# Reshaping an Antibody Interface on a DUF3168 Domain-Containing Protein

The target is a DUF3168 domain-containing protein from Eubacteriales.

Target sequence: MIEEILKDALQQVDGLAGKVYKLAAPKDATAPYAVFGKHDDTELQDLDGGTGFWTGNLELHLLAANYAALKALEQGVKRACRTAEGKVTADGLEVCEMRARVAETEEALPNTKLEHSEMEVTASWLET

Starting antibody Fv, with residues numbered sequentially along each chain: VH: EVKLQESGGGLVQPGGSLKLSCATSGFTFNLLVMYWVRQTPEKRLEWVAYIITVNLKEYYPDTVKGRFTISRDNAKNTLYLQMSRLKSEDTAMYYCARLILRLGSLYWGQGTTVTVSS VL: DIVLTQSPSSLSASLGDTITITCHASQNINDRLSWYQQKPGNIPKLLIYKASNLQTGVPSRFSGSGSGTGFTLTISSLQPEDIATYYCQQANGQSLTFGGGTKLEIK

The structures and the binding outcomes alike are computed, not measured; the effects described are plausible, but they remain predictions.

## Heavy-chain CDR-H1 and CDR-H3

The first mutant carried two heavy-chain replacements, Leu31 to Pro in CDR-H1 and Arg102 to Lys in CDR-H3. In the template, which here was the starting design, Leu31 had no lasting contact with the target, while Arg102 formed a salt bridge with the target's Glu104. The pair was expected to help, and the mutant became the new template. Pro31 still made no lasting contact. Lys102 kept the salt bridge and also lay against Glu104, and heavy-chain Phe29 gained contacts with the target's Ala103, Met119 and Glu120. Lysine probably suited this spot because it preserved a positive charge opposite an acidic residue. The two replacements were not tested apart, so the gain cannot be assigned to either.

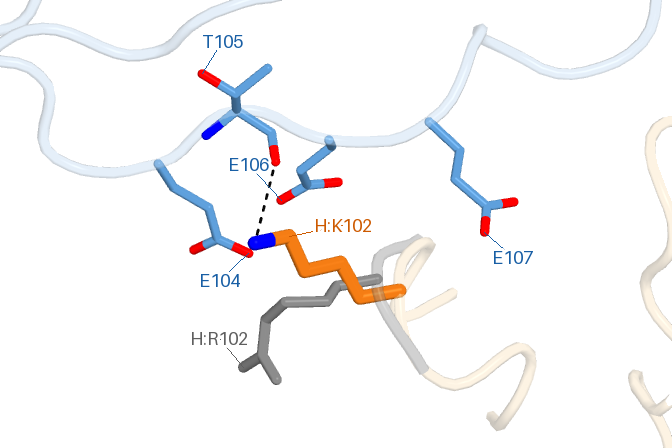
Close-up of heavy-chain Arg102 to Lys near the target's Glu104, Thr105, Glu106 and Glu107, with the old side chain in gray, the new one in orange and target residues in blue. In every panel, a dashed line is a polar contact in that particular model; some don't hold up in repeat predictions, and the text doesn't count them.

## Heavy-chain CDR-H2

The next mutant combined Asn55 to His with Leu56 to Phe, neighbors in heavy-chain CDR-H2. Asn55 had hydrogen-bonded to the target's Tyr33, and Leu56 had rested on the target's Ala24. This mutant was predicted to bind far worse, so the template stayed as it was. Locally, the contacts looked richer: His55 kept its hydrogen bond and also stacked up against Tyr33, Phe56 reached both Ala24 and Lys27, and heavy-chain Val54 gained the target's Val35. Elsewhere, Phe29 lost Met119 and Glu120, and heavy-chain Glu58 lost a salt bridge with the target's Lys27. The larger side chains may have shifted the loop at the expense of those contacts, though the trial cannot say which replacement mattered more.

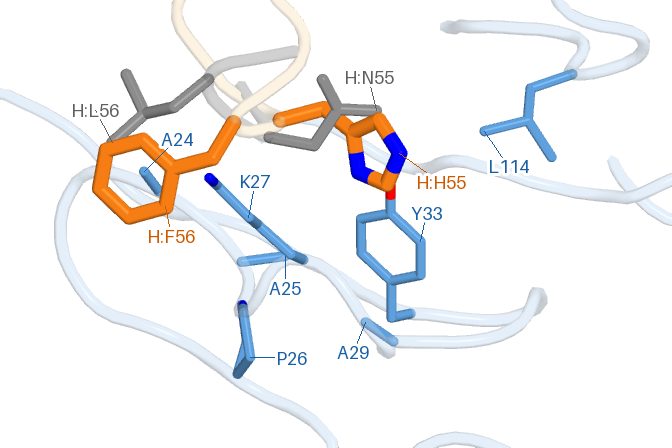
Close-up of heavy-chain Asn55 to His and Leu56 to Phe, with target residues including Ala24, Lys27 and Tyr33.

One position further along CDR-H2, heavy-chain Lys57 was replaced by Gln. The lysine had only grazed the target's Lys27. By the score, the mutant was superior to the template and took its place. Gln57 touched Lys27 just as lightly, and the one other listed change was a loss, that of Phe29's contact with Glu120. The likely reason is charge: two positively charged lysines repel each other, and the neutral glutamine removed that conflict.

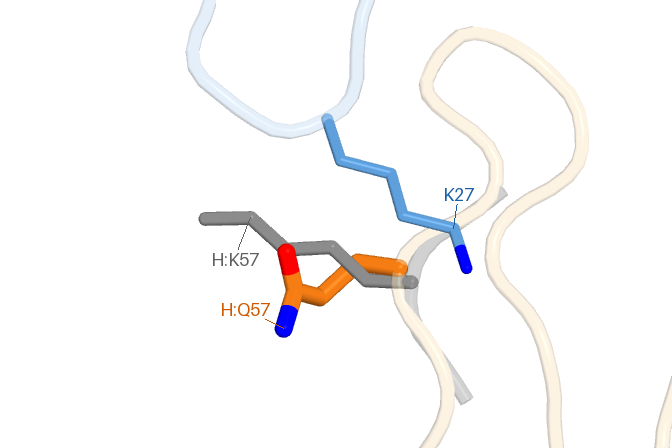
Close-up of heavy-chain Lys57 to Gln beside the target's Lys27.

## Heavy-chain CDR-H3 and light-chain CDR-L3

Attention then returned to heavy-chain position 102, where Lys was replaced by His. In the template, Lys102 held the salt bridge with the target's Glu104. The mutant was expected neither to help nor to hurt noticeably, and the template was kept. His102 gave up the salt bridge and lay against the target's Glu107 instead, while heavy-chain Leu32 lost its contact with the target's Leu109. Histidine is often uncharged near neutral pH, which may account for the missing salt bridge. The contacts do not explain why its loss carried no clear predicted cost.

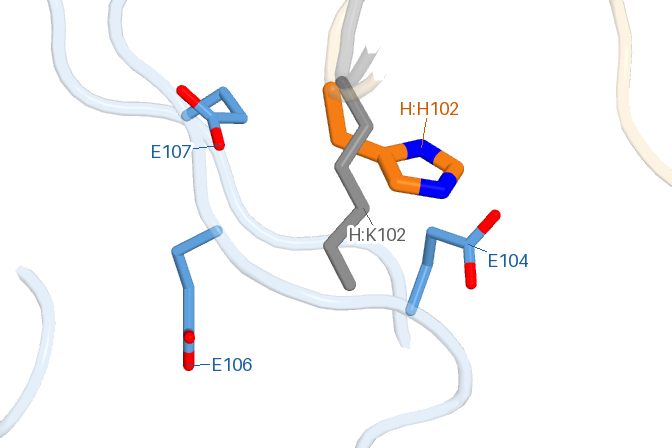
Close-up of heavy-chain Lys102 to His near the target's Glu104, Glu106 and Glu107.

On the light chain, Gln94 in CDR-L3 was replaced by Ser. The glutamine had made only glancing contact with the target's Pro110 and Asn111. The score put the mutant level with the template, which was left unchanged. Ser94 brushed the same two residues just as lightly. A side chain that contributes so little contact probably has little to lose when it is shortened.

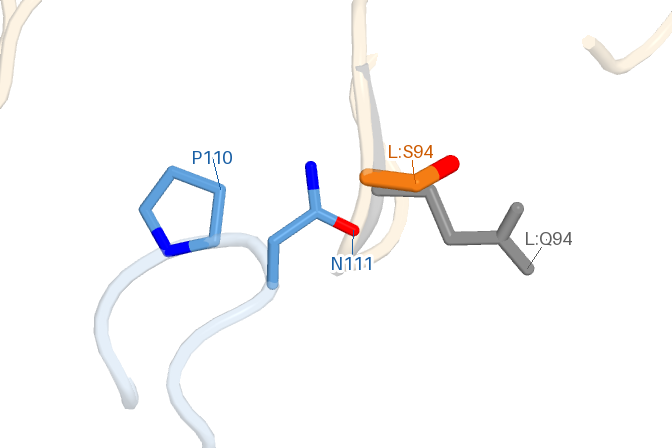
Close-up of light-chain Gln94 to Ser near the target's Pro110 and Asn111.

Next door in CDR-L3, light-chain Gly93 was replaced by Thr. The glycine had paired with the target's Asn111 through a backbone-to-backbone hydrogen bond. This mutant was predicted to bind worse, and the template was retained. Thr93 had no lasting target contact, so the backbone pairing was gone, and heavy-chain Lys102 lost its salt bridge with Glu104. New contacts from light-chain Gln94 to Pro110 and from heavy-chain Phe29 to Glu120 evidently did not compensate. Glycine has no side chain beyond hydrogen, so the added bulk of threonine may have kept the backbones apart.

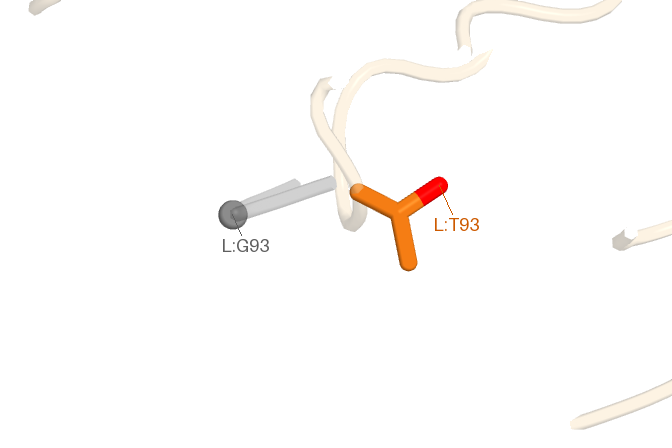
Close-up of light-chain Gly93 to Thr, with the old binder laid onto the new pose and no target residue close enough to be drawn.

## The CDR-H1 aromatic and its surroundings

The following mutant paired heavy-chain Phe29 to Leu, in CDR-H1, with light-chain Arg32 to Gln, in CDR-L1. Phe29 had covered the target's Glu59, Ala103, Glu118 and Met119, whereas Arg32 had made only slight contact with the target's Glu107. The combination was expected to hurt, and the template did not change. Leu29 touched only Glu104 and Glu118, and Gln32 had no lasting contact. Leucine is smaller than phenylalanine and lacks its flat ring, so it probably covered less of the target. With both positions altered, however, this trial alone could not apportion the loss.

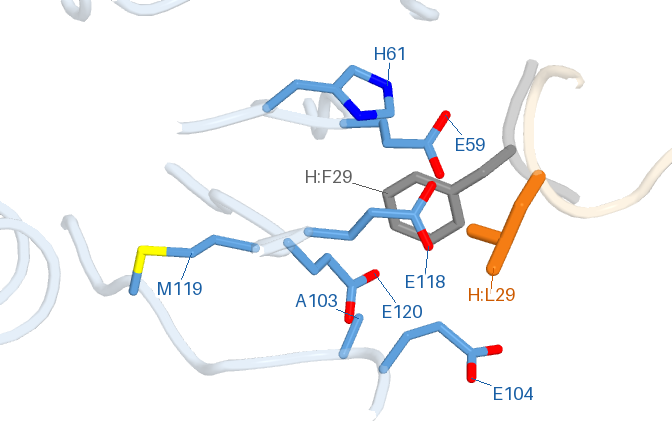
Close-up of heavy-chain Phe29 to Leu, with target residues including Glu59, Ala103, Glu118 and Met119.

Two CDR-H2 replacements came next, heavy-chain Thr53 to Ile and Val54 to Ile. Thr53 had skimmed the target's Leu23 and Ala24. Val54 had shared a backbone-to-backbone hydrogen bond with the target's Ala25 while its side chain rested on His61 and Leu63. By the score, the mutant was inferior, and the template carried on. Ile53 touched its neighbors no more firmly than threonine had. Ile54 kept every contact of the valine and added Val35, and heavy-chain Leu32 gained His61. Yet Phe29 lost Ala103, Glu118 and Met119. The extra bulk may have displaced the binder slightly, trading one greasy contact for several around the aromatic ring.

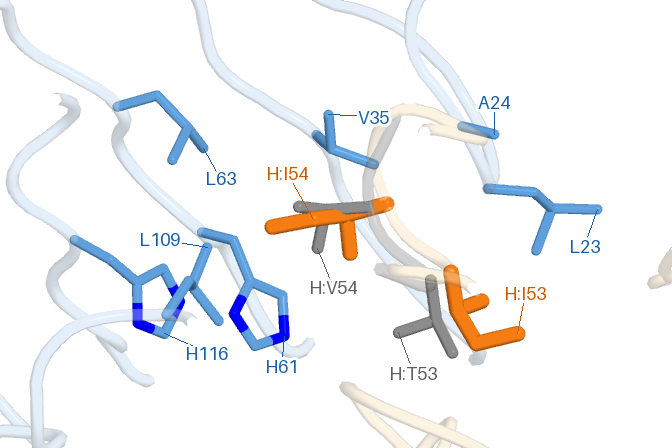
Close-up of heavy-chain Thr53 to Ile and Val54 to Ile, with target residues including Leu23, Ala24, Val35, His61 and Leu63.

## Heavy-chain CDR-H1, positions 29 and 32

Heavy-chain Leu32 in CDR-H1 was then replaced by Pro. The leucine had lain against the target's Glu106, Leu109 and His116. This mutant was predicted to bind better than the template and replaced it. Pro32 itself kept only His116, but its neighbors gained: Phe29 regained Glu120, heavy-chain Ile52 reached Pro110, and heavy-chain Leu101 reached Glu106. Proline is smaller than leucine, which may have let the surrounding side chains settle closer to the target.

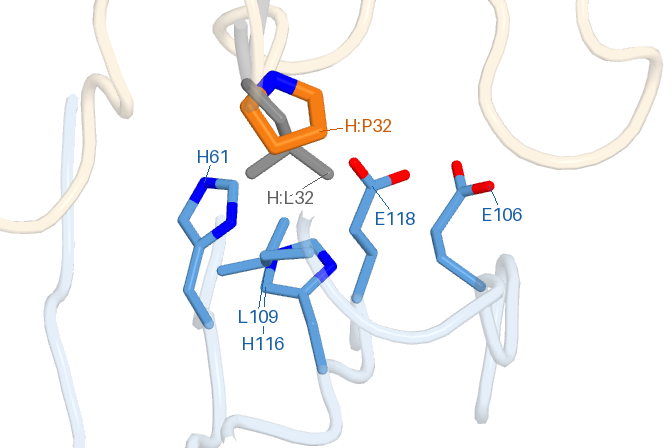
Close-up of heavy-chain Leu32 to Pro, with target residues including Glu106, Leu109 and His116.

With that template, heavy-chain Phe29 to Leu was tried by itself. Phe29 now spanned the target's Glu59, Ala103, Glu118, Met119 and Glu120. The replacement was expected to hurt, and the template was kept. Leu29 retained only Glu59, which it also met through a hydrogen bond from its own backbone, and heavy-chain Lys102 no longer lay against Glu104. As a single replacement, this isolated the effect of position 29, and it fits the idea that the smaller, non-aromatic side chain covered too little surface.

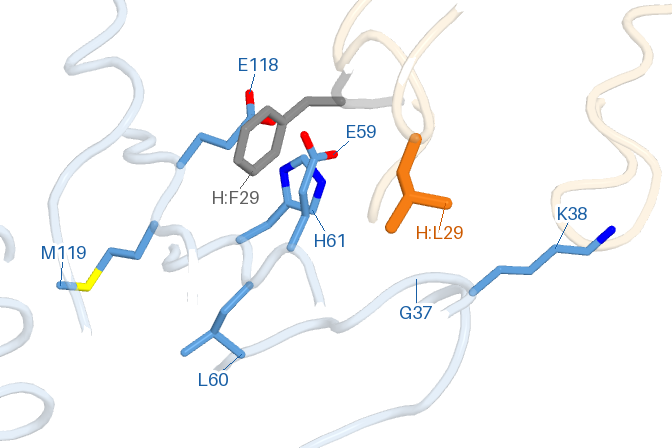
Close-up of heavy-chain Phe29 to Leu, with target residues including Glu59, His61, Glu118 and Met119.

A double mutant joined Phe29 to Leu with Pro32 to Leu, restoring the starting residue at heavy-chain position 32. Phe29 had the same five target contacts as before, and Pro32 touched His116. The score placed this mutant far below the template, which remained in use. Leu29 again held only Glu59. Leu32 touched Leu109 as well as His116, and Leu101 gained Glu107, but Lys102 lost its packing against Glu104. Losing the broad aromatic surface probably outweighed the small gains from leucine at position 32.

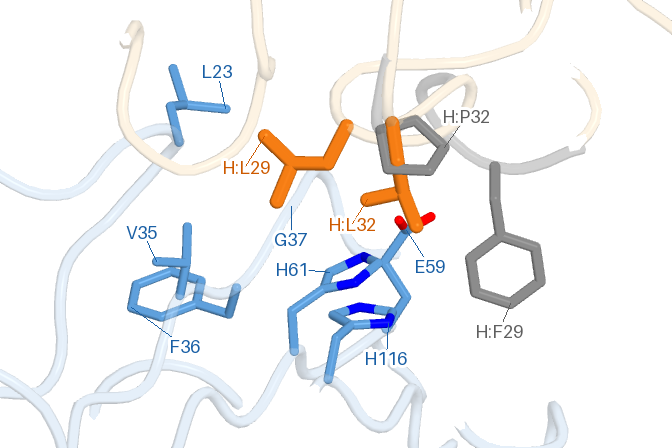
Close-up of heavy-chain Phe29 to Leu and Pro32 to Leu, with the old binder laid onto the new pose and target residues including Glu59, His61 and His116.

## Light-chain CDR-L1 and CDR-L3

Two light-chain replacements followed together, Ile29 to Val in CDR-L1 and Gln94 to Asn in CDR-L3. Ile29 had no lasting target contact, and Gln94 still only grazed Pro110 and Asn111. The mutant was predicted to bind about as well as the template, which stayed in place. Val29 also stood clear of the target, while Asn94 now rested on Asn111. Against that, light-chain Gly93 and Ser95 lost their hydrogen bonds to Asn111, and heavy-chain Ile52 lost Leu109. The new contact may have roughly offset the losses.

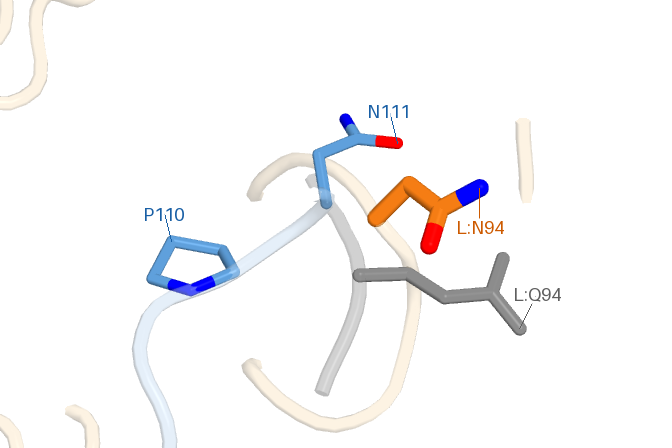
Close-up of light-chain Gln94 to Asn near the target's Pro110 and Asn111.

Gln94 to Asn then appeared again, this time with light-chain Arg32 to Lys in CDR-L1. Arg32 had touched the target's Glu107 only slightly. Once more the score showed no real difference, and the template was unchanged. Lys32 made no lasting contact, even though it kept the positive charge, and Asn94 again rested on Asn111. The Gly93 backbone pairing was lost, as were Ile52's contact with Leu109 and Lys102's packing against Glu104. Position 32 had contributed so little contact that swapping it probably mattered little.

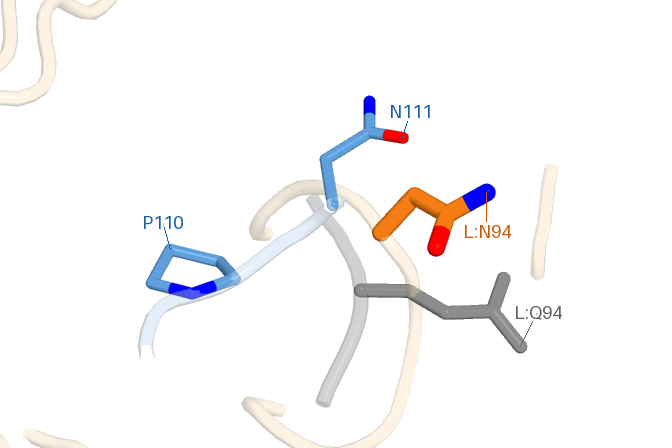
Close-up of light-chain Gln94 to Asn, from the mutant that also carried Arg32 to Lys, near the target's Pro110 and Asn111.

## The CDR-H2 tyrosine

Heavy-chain Tyr59, near the end of CDR-H2, was replaced by Asp. The tyrosine side chain had hydrogen-bonded to the backbone of the target's Asn111 and lain against the same residue. This mutant was predicted to bind far worse, and the template stood. Asp59 barely reached Asn111. Heavy-chain Tyr50 lost Pro110, and the light-chain Gly93 and Ser95 hydrogen bonds to Asn111 disappeared. Aspartate is smaller and has no aromatic ring, so it probably could not replace the tyrosine's packing.

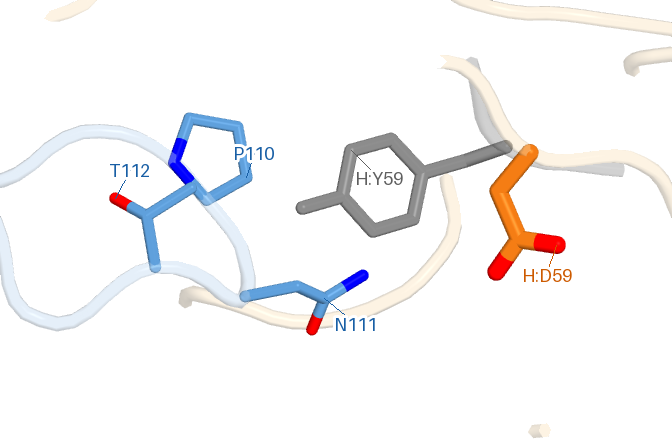
Close-up of heavy-chain Tyr59 to Asp near the target's Pro110, Asn111 and Thr112.

## The best design

The overall best was the template that arose from Leu32 to Pro. It carried four heavy-chain replacements relative to the start: Leu31 to Pro, Leu32 to Pro, Lys57 to Gln and Arg102 to Lys. It was predicted to bind far better than the starting design.

Final antibody Fv: VH: EVKLQESGGGLVQPGGSLKLSCATSGFTFNPPVMYWVRQTPEKRLEWVAYIITVNLQEYYPDTVKGRFTISRDNAKNTLYLQMSRLKSEDTAMYYCARLILKLGSLYWGQGTTVTVSS VL: DIVLTQSPSSLSASLGDTITITCHASQNINDRLSWYQQKPGNIPKLLIYKASNLQTGVPSRFSGSGSGTGFTLTISSLQPEDIATYYCQQANGQSLTFGGGTKLEIK

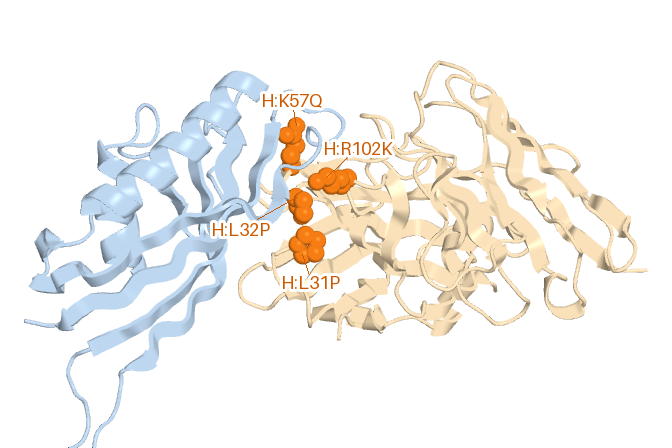
The whole final complex, with the target in pale blue, the binder in pale orange and the side chains that differ from the start as orange spheres.

## What this target wants from a binder

The predictions favor a large aromatic side chain at heavy-chain position 29, where phenylalanine spanned Glu59, Ala103, Glu118, Met119 and Glu120; leucine fared worse there alone and in both combinations. They also favor keeping Tyr59 against Asn111, since aspartate was strongly disfavored. At position 32, compact proline was preferred to leucine when tested alone.

Charge needs a lighter touch. Beside the target's Lys27, neutral glutamine at heavy-chain position 57 was favored over lysine. Opposite Glu104, a positive residue at position 102 made a salt bridge, but histidine scored about the same, so that bridge looks useful rather than essential.

In CDR-H2, the predictions advise against adding bulk at positions 53 to 56, though those replacements came in pairs and the blame stays shared. On the light chain, Gly93 is best left small, while positions 32 and 94 appear tolerant, with the caution that position 32 was never changed alone.